# A nanobody against CwlK, mutation by mutation

A tryptophan sits on a loop just past the end of a strand in CwlK, a peptidoglycan L-alanyl-D-glutamate endopeptidase. Its broad indole ring is the landmark of the site that this nanobody (VHH) is modelled against. All the structures and binding changes described here are computed rather than measured.

Target sequence: MDKVTQDRIKLLHPKVRDEVSKIVNEANNLLTKHSQIRIVQGLRTIEEQNDLYAQGRTKQGKKVTNAKGGSSFHNYGLAVDFCLLIDDKEISWNMAKDYDEDGKADWTEVVEVFKKYGWEWGGNWSSIKDYPHFQKTFGYTWQKLLDKYNKSDFISGTKYVNI

Starting nanobody: QVQLQESGGGLVQAGGSLRLSCAASGRILDDYVFGWFRQAPGKEREFVAAVSLLDGLTYYADSVKGRFTISRDNAKNTVFLQMNSLKPEDTAVYYCAGALESFFPKFSLGSFYWGKGTQVTVSS

Modelled complex:
């Protein structure tokens, strides 16, 4: 597991950190030859998301997102986006490539492990698909999680919402 | 608030080399990926190469693998594209671009910071 992926997992919601580490290790064992998982996004705090949203609106710069803070499971540390890391040197979003030569695309192998642990895959969404994206909602909508956030319903000593 | 400035474009004969530079200034987050896109006349802008600011991981379009090398000088917030074995089909305006790593695969023009572009012309 590369250092950046390890660091991003540590910032996830406490309830999912160990499970995501287990998923990544299990998937990397399946991706035995040249590829491994790289987490490209874990936690994006509500404050970070609002700062991105403000760009090109109340702050200078170009618009980079239409999402306000709180509308994404990334804002609660309950989602990850991934890509493939090839030979510890190159990143890839090639969803069709079979880097480990086992007759299956490496991307598909990663998806199967996340789904085995009950994670929702953005590639299965009925409208806008997000193929790098996984989330574990614990039965909450983002609106309910945002309500908890606004009421300061946090794990003691943190800004992770109680779930 | 990221500003990008390209340099190093020009005219070169087929088989020749050029080195493009992109200086980044402003608030640069560690999670940024910086890279190069190019646009030939009458064509859509296409990805060329990128490098992660965190750990120097690279990504190349298949059309340039083995000929182009992307690199970074972390001390100067500068990204370089070494272009070797240039072909007439490499003729384009080359744009420096930056985005958060998670935005990079989506190639939405609205999700990137863009430079002004530098012309590369490869004569036969």
């Amino acid at each position: 597991m590369d250092k950046v992926t390890q660091d991003r997992i540590k910032l996830l919601h406490p309830k999912v950190r160990d499970e995501v580490s287990k998923i990544v290790n299990e998937a990397n064992n399946l991706l035995t030859k040249h590829s491994q998982i790289r987490i490209v996004q874990g936690l994006r705090t509500i404050e970070e998301q609002n700062d991105l949203y403000a760009q090109g609106r109340t702050k200078q710069g170009k618009k980079v997102t239409n999402a306000k803070g709180g509308s994404s499971f990334h804002n609660y540390g309950l989602a990850v986006d991934f890509c493939l890391l090839i030979d510890d040197k190159e990143i890839s979003w090639n969803m069709a490539k079979d880097y480990d030569e086992d007759g299956k695309a490496d991307w598909t192998e990663v998806v199967e492990v996340f789904k085995k642990y009950g994670w929702e895959w953005g590639g299965n969404w009925s409208s806008i698909k997000d193929y790098p994206h996984f989330q574990k909602t614990f039965g909450y909508t983002w609106q309910k999680l945002l309500d908890k956030y606004n009421k300061s319903d946090f794990i003691s000593g943190t800004k992770y919402v109680n779930i | 608030q990221v500003q990008l400035q390209e340099s190093g474009g020009g005219l070169v004969q087929a088989g020749g080399s050029l080195r493009l530079s992109c200086a980044a200034s402003g608030r640069i987050l560690d999670d940024y990926v910086f890279g190069w896109f190019r646009q030939a006349p009458g064509k859509e802008r296409e990805f060329v190469a990128a490098v992660s600011l965190l750990d120097g991981l690279t990504y190349y379009a298949d059309s340039v693998k083995g000929r182009f090398t992307i690199s970074r000088d972390n001390a100067k917030n500068t990204v370089f594209l070494q272009m070797n074995s240039l072909k007439p089909e490499d003729t384009a305006v080359y744009y420096c671009a930056g985005a958060l790593e998670s935005f990079f695969p989506k190639f939405s023009l609205g999700s990137f910071y863009w430079g002004k572009g530098t012309q590369v012309t490869v004569s036969s």

Numbering runs sequentially along each chain and follows no antibody scheme. The tryptophan is target W93, and binder Y59, F104 and P105 start out resting against it. The binder's CDR2 loop pairs with the target strand carrying K89 and I91, while CDR3 reaches polar target residues including R8, Q41 and D130. Each trial mutates the incumbent, the best design so far.

## Trial 1: S111->G

The predicted effect of S111->G on binding is neutral. This CDR3 serine only grazes target V64, and glycine does the same, so in the starting pose the side chain appears to contribute little. The starting design remains the incumbent.

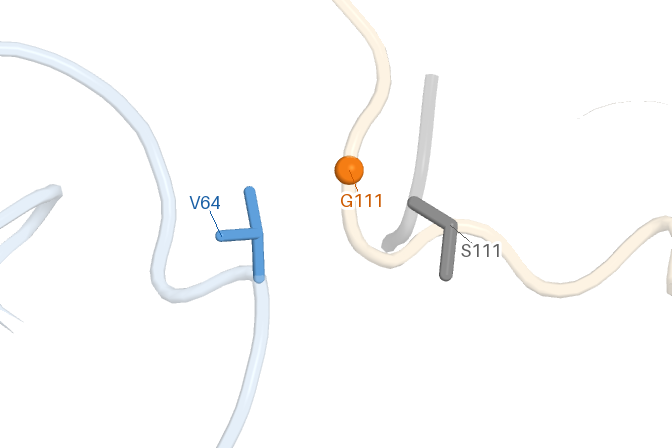
S111->G beside target V64, with the old side chain in gray, the new residue in orange and the target in blue. These views use one predicted model apiece and draw its polar contacts as dashes; the description keeps to bonds found in a majority of the models.

## Trial 2: V33->I + S52->L

Modelled binding for the V33->I + S52->L variant seems stronger than for the incumbent. In CDR1, V33 has no consistent target contact, whereas the longer isoleucine just reaches target I91 and W93. In CDR2, S52 skims target R38, and its leucine replacement settles against target I91.

Elsewhere, binder L57 loses contact with target R38, and binder E101 gives up its salt bridge to R38 and its packing with target V40. Better burial of a nonpolar patch plausibly outweighs these losses, though neither mutation can be credited alone. Both carry forward.

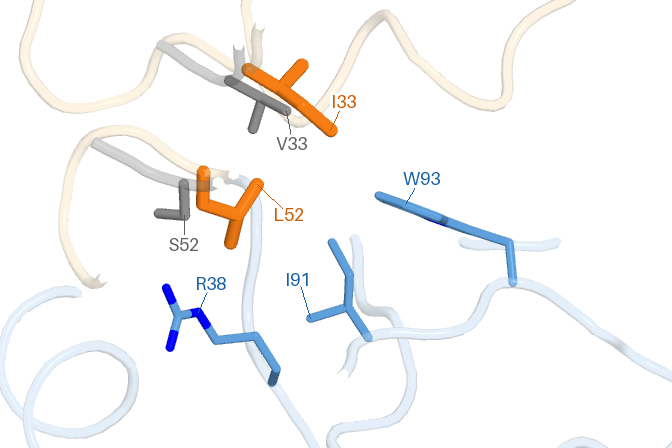
V33->I + S52->L with target R38, I91 and W93.

## Trial 3: L54->D + L100->P

The short version for L54->D + L100->P: binding is predicted to worsen. Binder L54 lies against V4 on a target helix, which aspartate hardly reaches. Binder L100 meets the target's own L52, while proline finds no lasting partner. Binder E101 regains target R38 and V40, but the lost hydrophobic packing probably costs more. Neither mutation is kept.

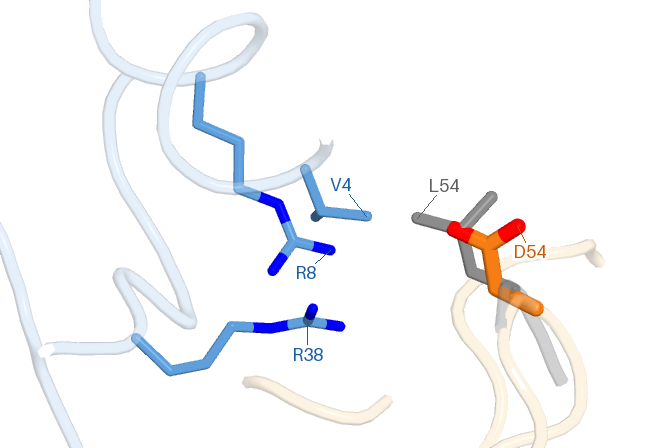
L54->D with target V4, R8 and R38.

## Trial 4: S102->H + K106->N

The computed effect of S102->H + K106->N on binding is negative. Histidine keeps the serine's hydrogen bond to target Q41 and adds another to target R44. Further along CDR3, K106 forms salt bridges with target D81 and D130, whereas the short, neutral asparagine merely brushes target K129. Leaving those acids without a positive partner is the likelier cause, although the mutations are not separated. The incumbent stands.

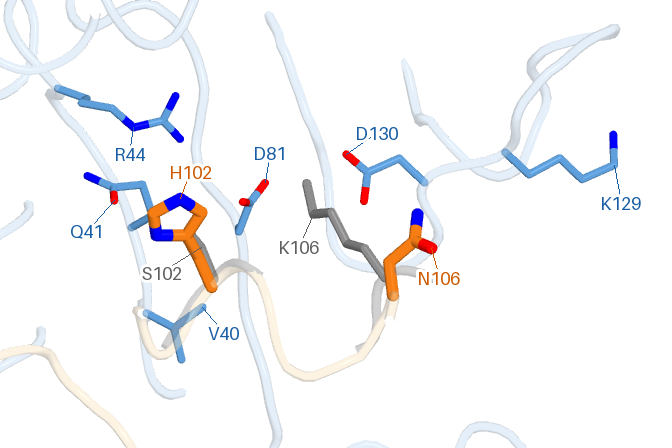
S102->H + K106->N with target Q41, R44, D81, K129 and D130.

## Trial 5: L57->S + K106->R

Predicted binding strength for L57->S + K106->R is far lower than for the incumbent. Arginine preserves the salt bridges to target D81 and D130. In CDR2, however, L57 spans target L85, K89 and I91, and serine reaches only I91. Binder L52 also slips off I91, while binder E101 regains target V40.

The contacts point to lost nonpolar cover over the target strands, though a cost from the bulkier arginine cannot be excluded. Both mutations are dropped.

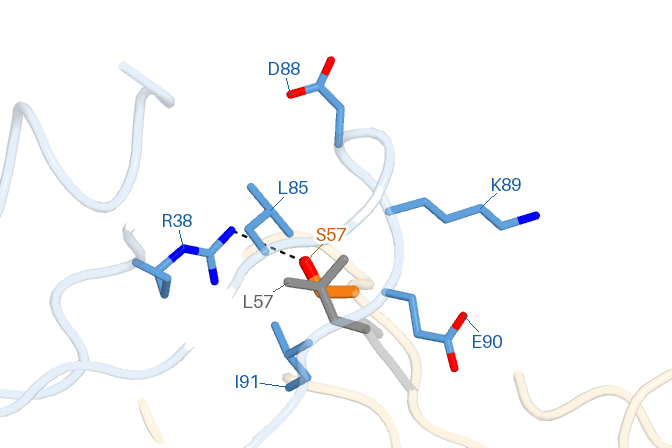
L57->S among target R38, L85, K89 and I91.

## Trial 6: D31->R + Y113->F

For D31->R + Y113->F, the prediction in brief is no real change in binding. Binder D31 lightly touches target R8. Arginine there hydrogen-bonds to target Q41 and the backbone of target V40, but brings its positive charge near R8. In CDR3, phenylalanine loses the tyrosine's hydrogen bond to target Q55 and its packing with target V64. Gains and losses may cancel, or each may be small. The incumbent is unchanged.

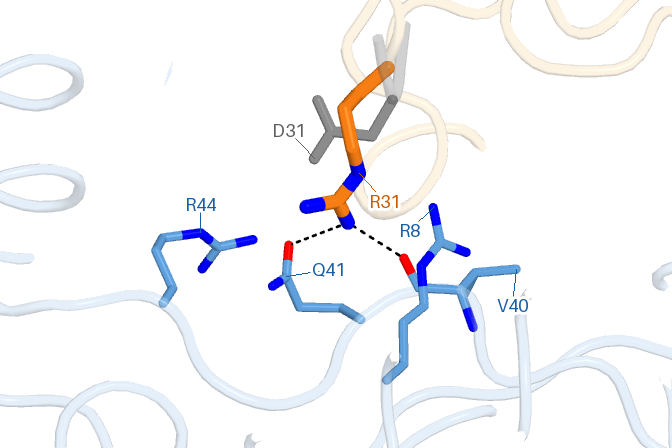
D31->R with target R8, V40, Q41 and R44.

## Trial 7: L52->P + S111->E

The modelled effect of L52->P + S111->E on binding is strongly negative. Proline still contacts target I91, as leucine does. In this incumbent, binder S111 hydrogen-bonds to the backbone of target V64, and glutamate only leans against that residue. Binder E101 recovers target R38 and V40.

The missing hydrogen bond may matter, and proline may strain CDR2 by restricting its backbone, but this trial cannot apportion the damage. Neither mutation carries forward.

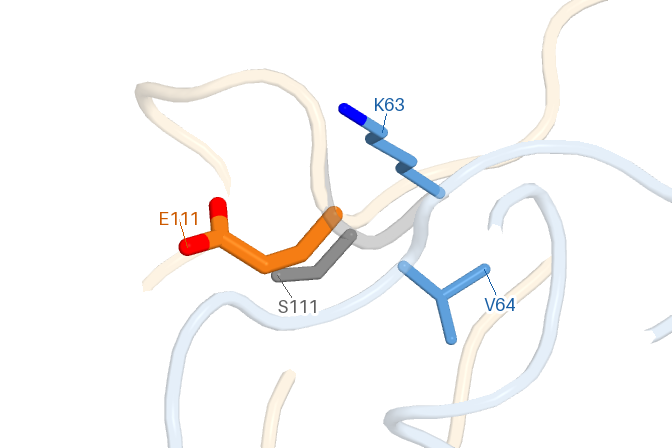
S111->E beside target K63 and V64.

## Trial 8: Y113->D

Computed binding strength for the Y113->D variant seems level with the incumbent. Aspartate keeps neither the hydrogen bond to target Q55 nor the contact with target V64. Because this mutation comes alone, it suggests that those interactions are worth little, in keeping with trial 6. A hydrogen bond can bring almost no net gain when water serves as well. The incumbent retains Y113.

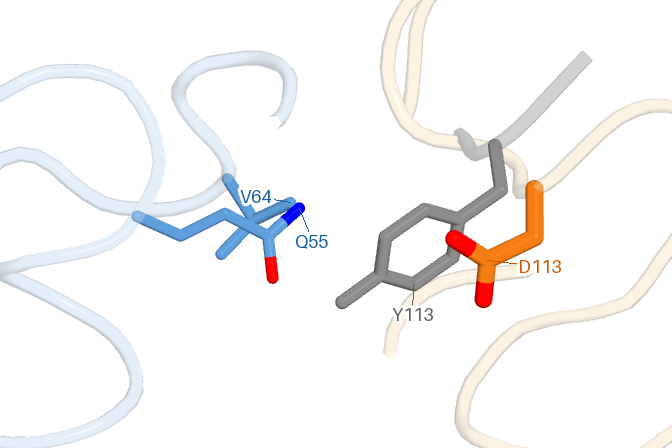
Y113->D with target Q55 and V64.

## Trial 9: L52->F

The short version for L52->F: no change in binding is expected. Binder L52 rests on target I91, and phenylalanine extends that contact to target R38, V40 and W93. The contacts do not explain why the wider footprint brings no benefit, but the position appears to tolerate a larger hydrophobic group. Leucine stays.

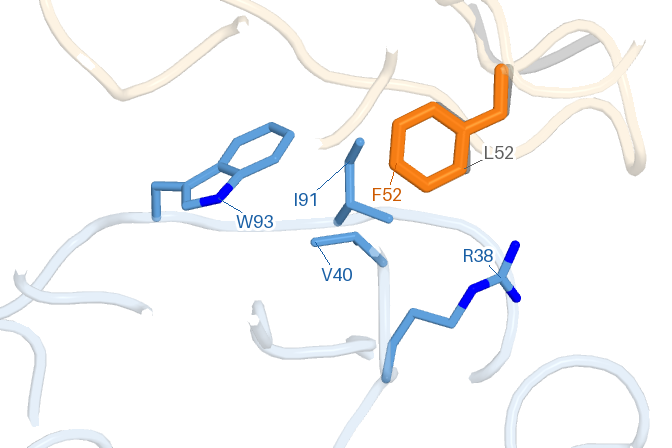
Binder L52->F among target R38, V40, I91 and W93.

## Trial 10: Y59->F

Y59->F has a neutral predicted effect on binding. Removing the hydroxyl from this CDR2 residue loses the contact with target S92, while the ring still lies against target I91 and W93. The ring therefore seems to supply whatever this position contributes. The incumbent keeps its tyrosine.

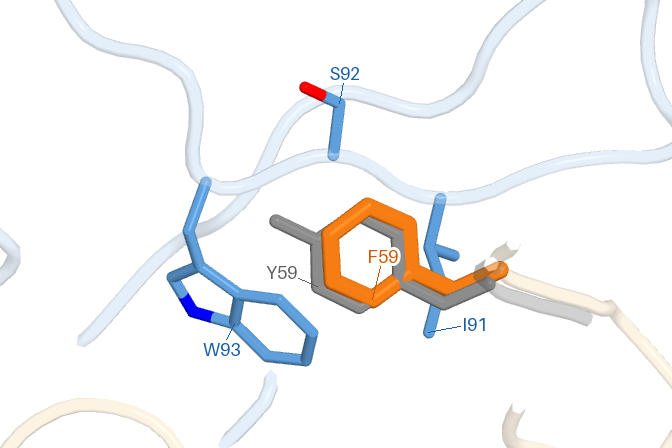
Y59->F with target I91, S92 and W93.

## Trial 11: F104->L

Modelled binding for the F104->L variant seems far weaker than for the incumbent. Both side chains reach from CDR3 to target W93, and binder E101 even regains target R38 and V40, so the contacts alone do not account for the drop.

A reasonable inference is that a flat aromatic ring fits the indole in a way that branched leucine cannot, although both are hydrophobic. F104 is retained.

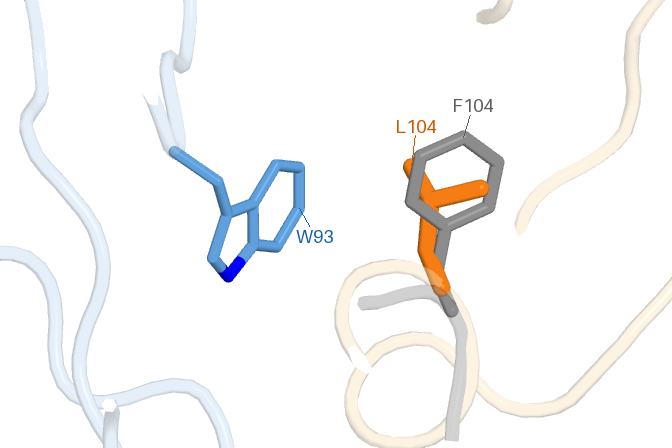
F104->L beside target W93.

## Trial 12: D55->N + S111->T

In short, D55->N + S111->T is predicted to bind much worse. Binder D55 forms a salt bridge with target R38, despite lying near the like charge of target D2. Neutral asparagine only skims target V4 and R38. Threonine at binder position 111 contacts target V64 but lacks the serine's hydrogen bond to its backbone.

Binder L52 and L54 also lose their packing on target I91 and V4, respectively, while binder E101 recovers R38 and V40. The D55 salt bridge may help seat CDR2, but either mutation could drive the result. Both are discarded.

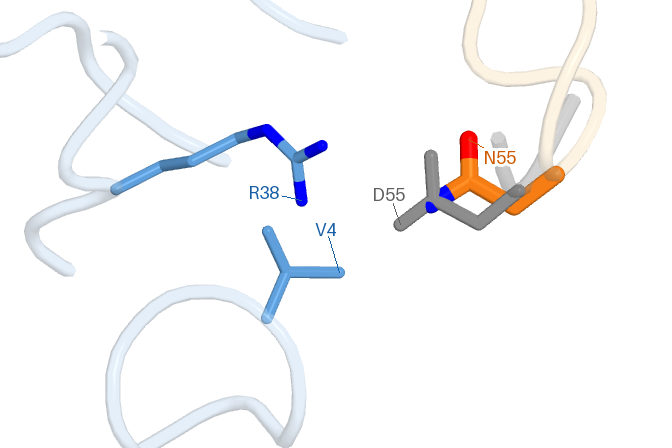
D55->N with target V4 and R38.

## Trial 13: T58->E + E101->A

The computed effect of T58->E + E101->A on binding is positive. Binder position 58 keeps its backbone hydrogen bonds to target K89 and I91, although the new glutamate sits near the like charge of target E90. Alanine at binder position 101 gives up a salt bridge to target R8 and lightly touches target V40 and W93.

These contacts offer no clear reason for the gain. Perhaps stripping water from E101 costs more than its salt bridge repays, but neither mutation is tested alone. Both join the incumbent.

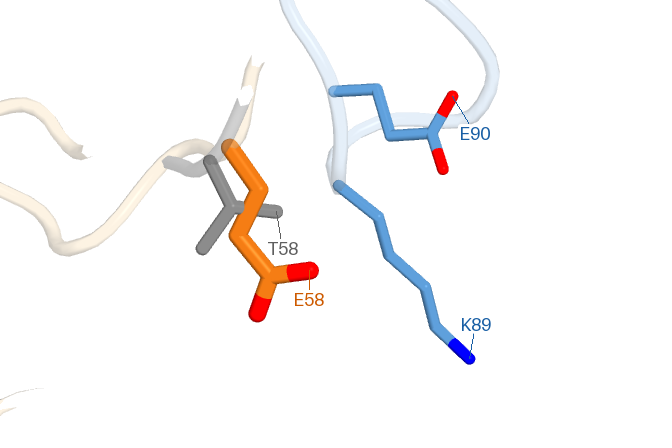
T58->E beside target K89 and E90.

## Trial 14: P105->G

Predicted binding strength for P105->G is higher than for the incumbent. The CDR3 proline presses against target W93 and P132, both of which glycine scarcely reaches. Meanwhile, binder E58 no longer sits close to target E90.

Reduced packing would not ordinarily help. Glycine allows backbone angles that proline forbids, so it may let its neighbors F104 and K106 meet the target with less strain. The mutation carries forward.

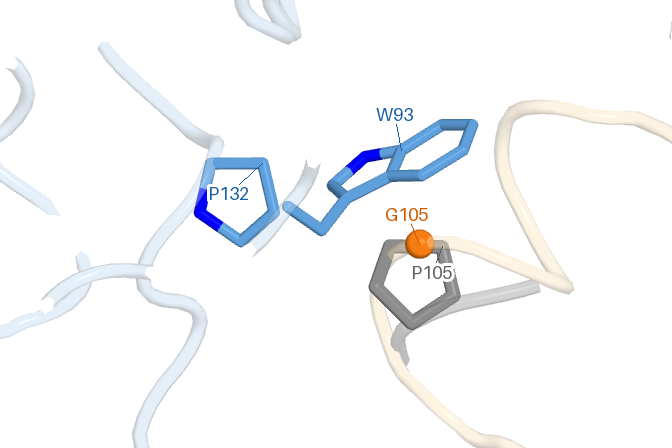
P105->G with target W93 and P132.

## Trial 15: L57->V

The short version for L57->V: weaker binding is expected. Valine still meets target K89 and I91 but falls short of target L85. Binder L52 loses its hold on I91, while binder K106 picks up target P132.

Serine at position 57 shows these same losses in trial 5, suggesting that the site needs leucine's reach as well as its hydrophobicity. L57 stays.

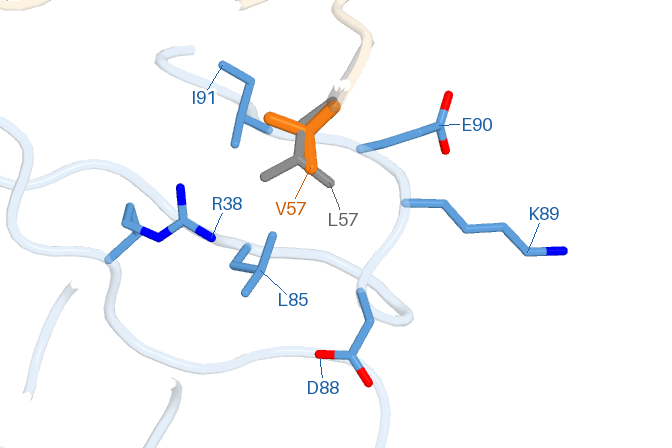
L57->V among target R38, L85, K89 and I91.

## Trial 16: S111->D

The modelled effect of S111->D on binding is negative. Aspartate keeps the contact with target V64 but loses the hydrogen bond to its backbone, and binder F112 loses a backbone hydrogen bond to target K62.

Glutamate and threonine also forfeit the V64 bond, so a small residue may be needed for a close approach to this target loop. Glycine's neutral result fits that reading, though it comes from a design without the bond. The incumbent keeps S111.

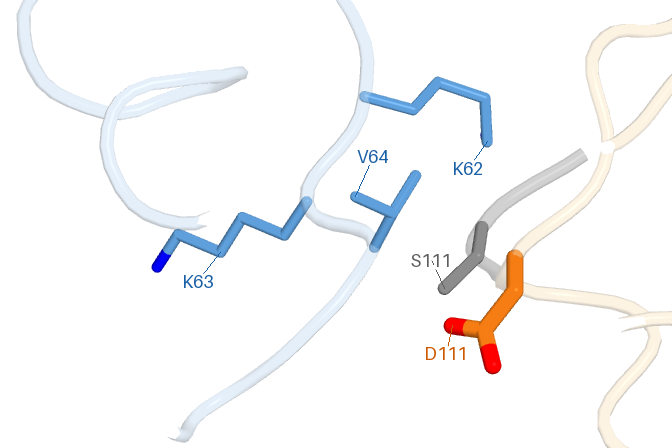
S111->D with target K62, K63 and V64.

## The final design

The best design is the incumbent from trial 14, carrying V33->I + S52->L + T58->E + E101->A + P105->G. It is predicted to bind far better than the start, and its interface is modelled with confidence.

Final nanobody: QVQLQESGGGLVQAGGSLRLSCAASGRILDDYIFGWFRQAPGKEREFVAAVLLLDGLEYYADSVKGRFTISRDNAKNTVFLQMNSLKPEDTAVYYCAGALASFFGKFSLGSFYWGKGTQVTVSS

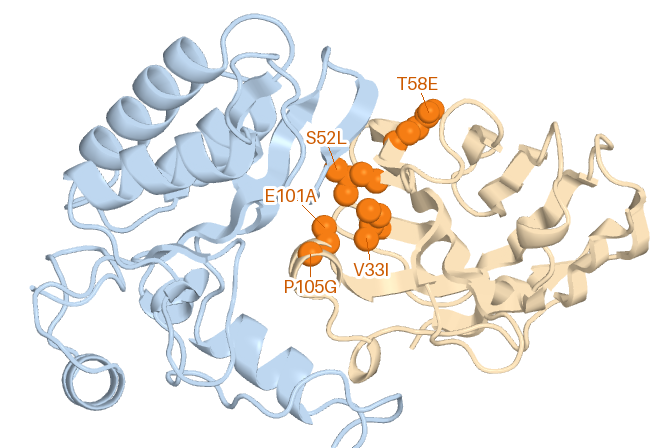
The final complex, with the target in pale blue, the binder in pale orange and side chains that differ from the start as orange spheres.

## What CwlK wants from a binder

The predictions favor well-fitted nonpolar cover over target I91 and W93. That means an aromatic ring at binder position 104, leucine at 57 to reach target L85, and tyrosine or phenylalanine at 59. Isoleucine at 33 is favored together with leucine at 52, where phenylalanine also serves. Binder position 58 holds the target strand through its backbone.

Around this core, the favored designs keep binder D55 against target R38, binder K106 against target D81 and D130, and leucines at binder positions 54 and 100 against the target helices. The evidence for these comes from paired mutations, as does the preference for binder A101 alongside E58. Single mutations in CDR3 support glycine over proline at 105 and serine over aspartate at 111, while position 113 appears permissive.

The predictions argue against shortening binder L57, replacing the ring of F104 with leucine or enlarging S111. With less certainty, they also discourage neutralizing binder D55 or K106 and placing proline at 52 or 100. Extra contacts alone are a poor guide, since several designs gain them with no improvement in predicted binding.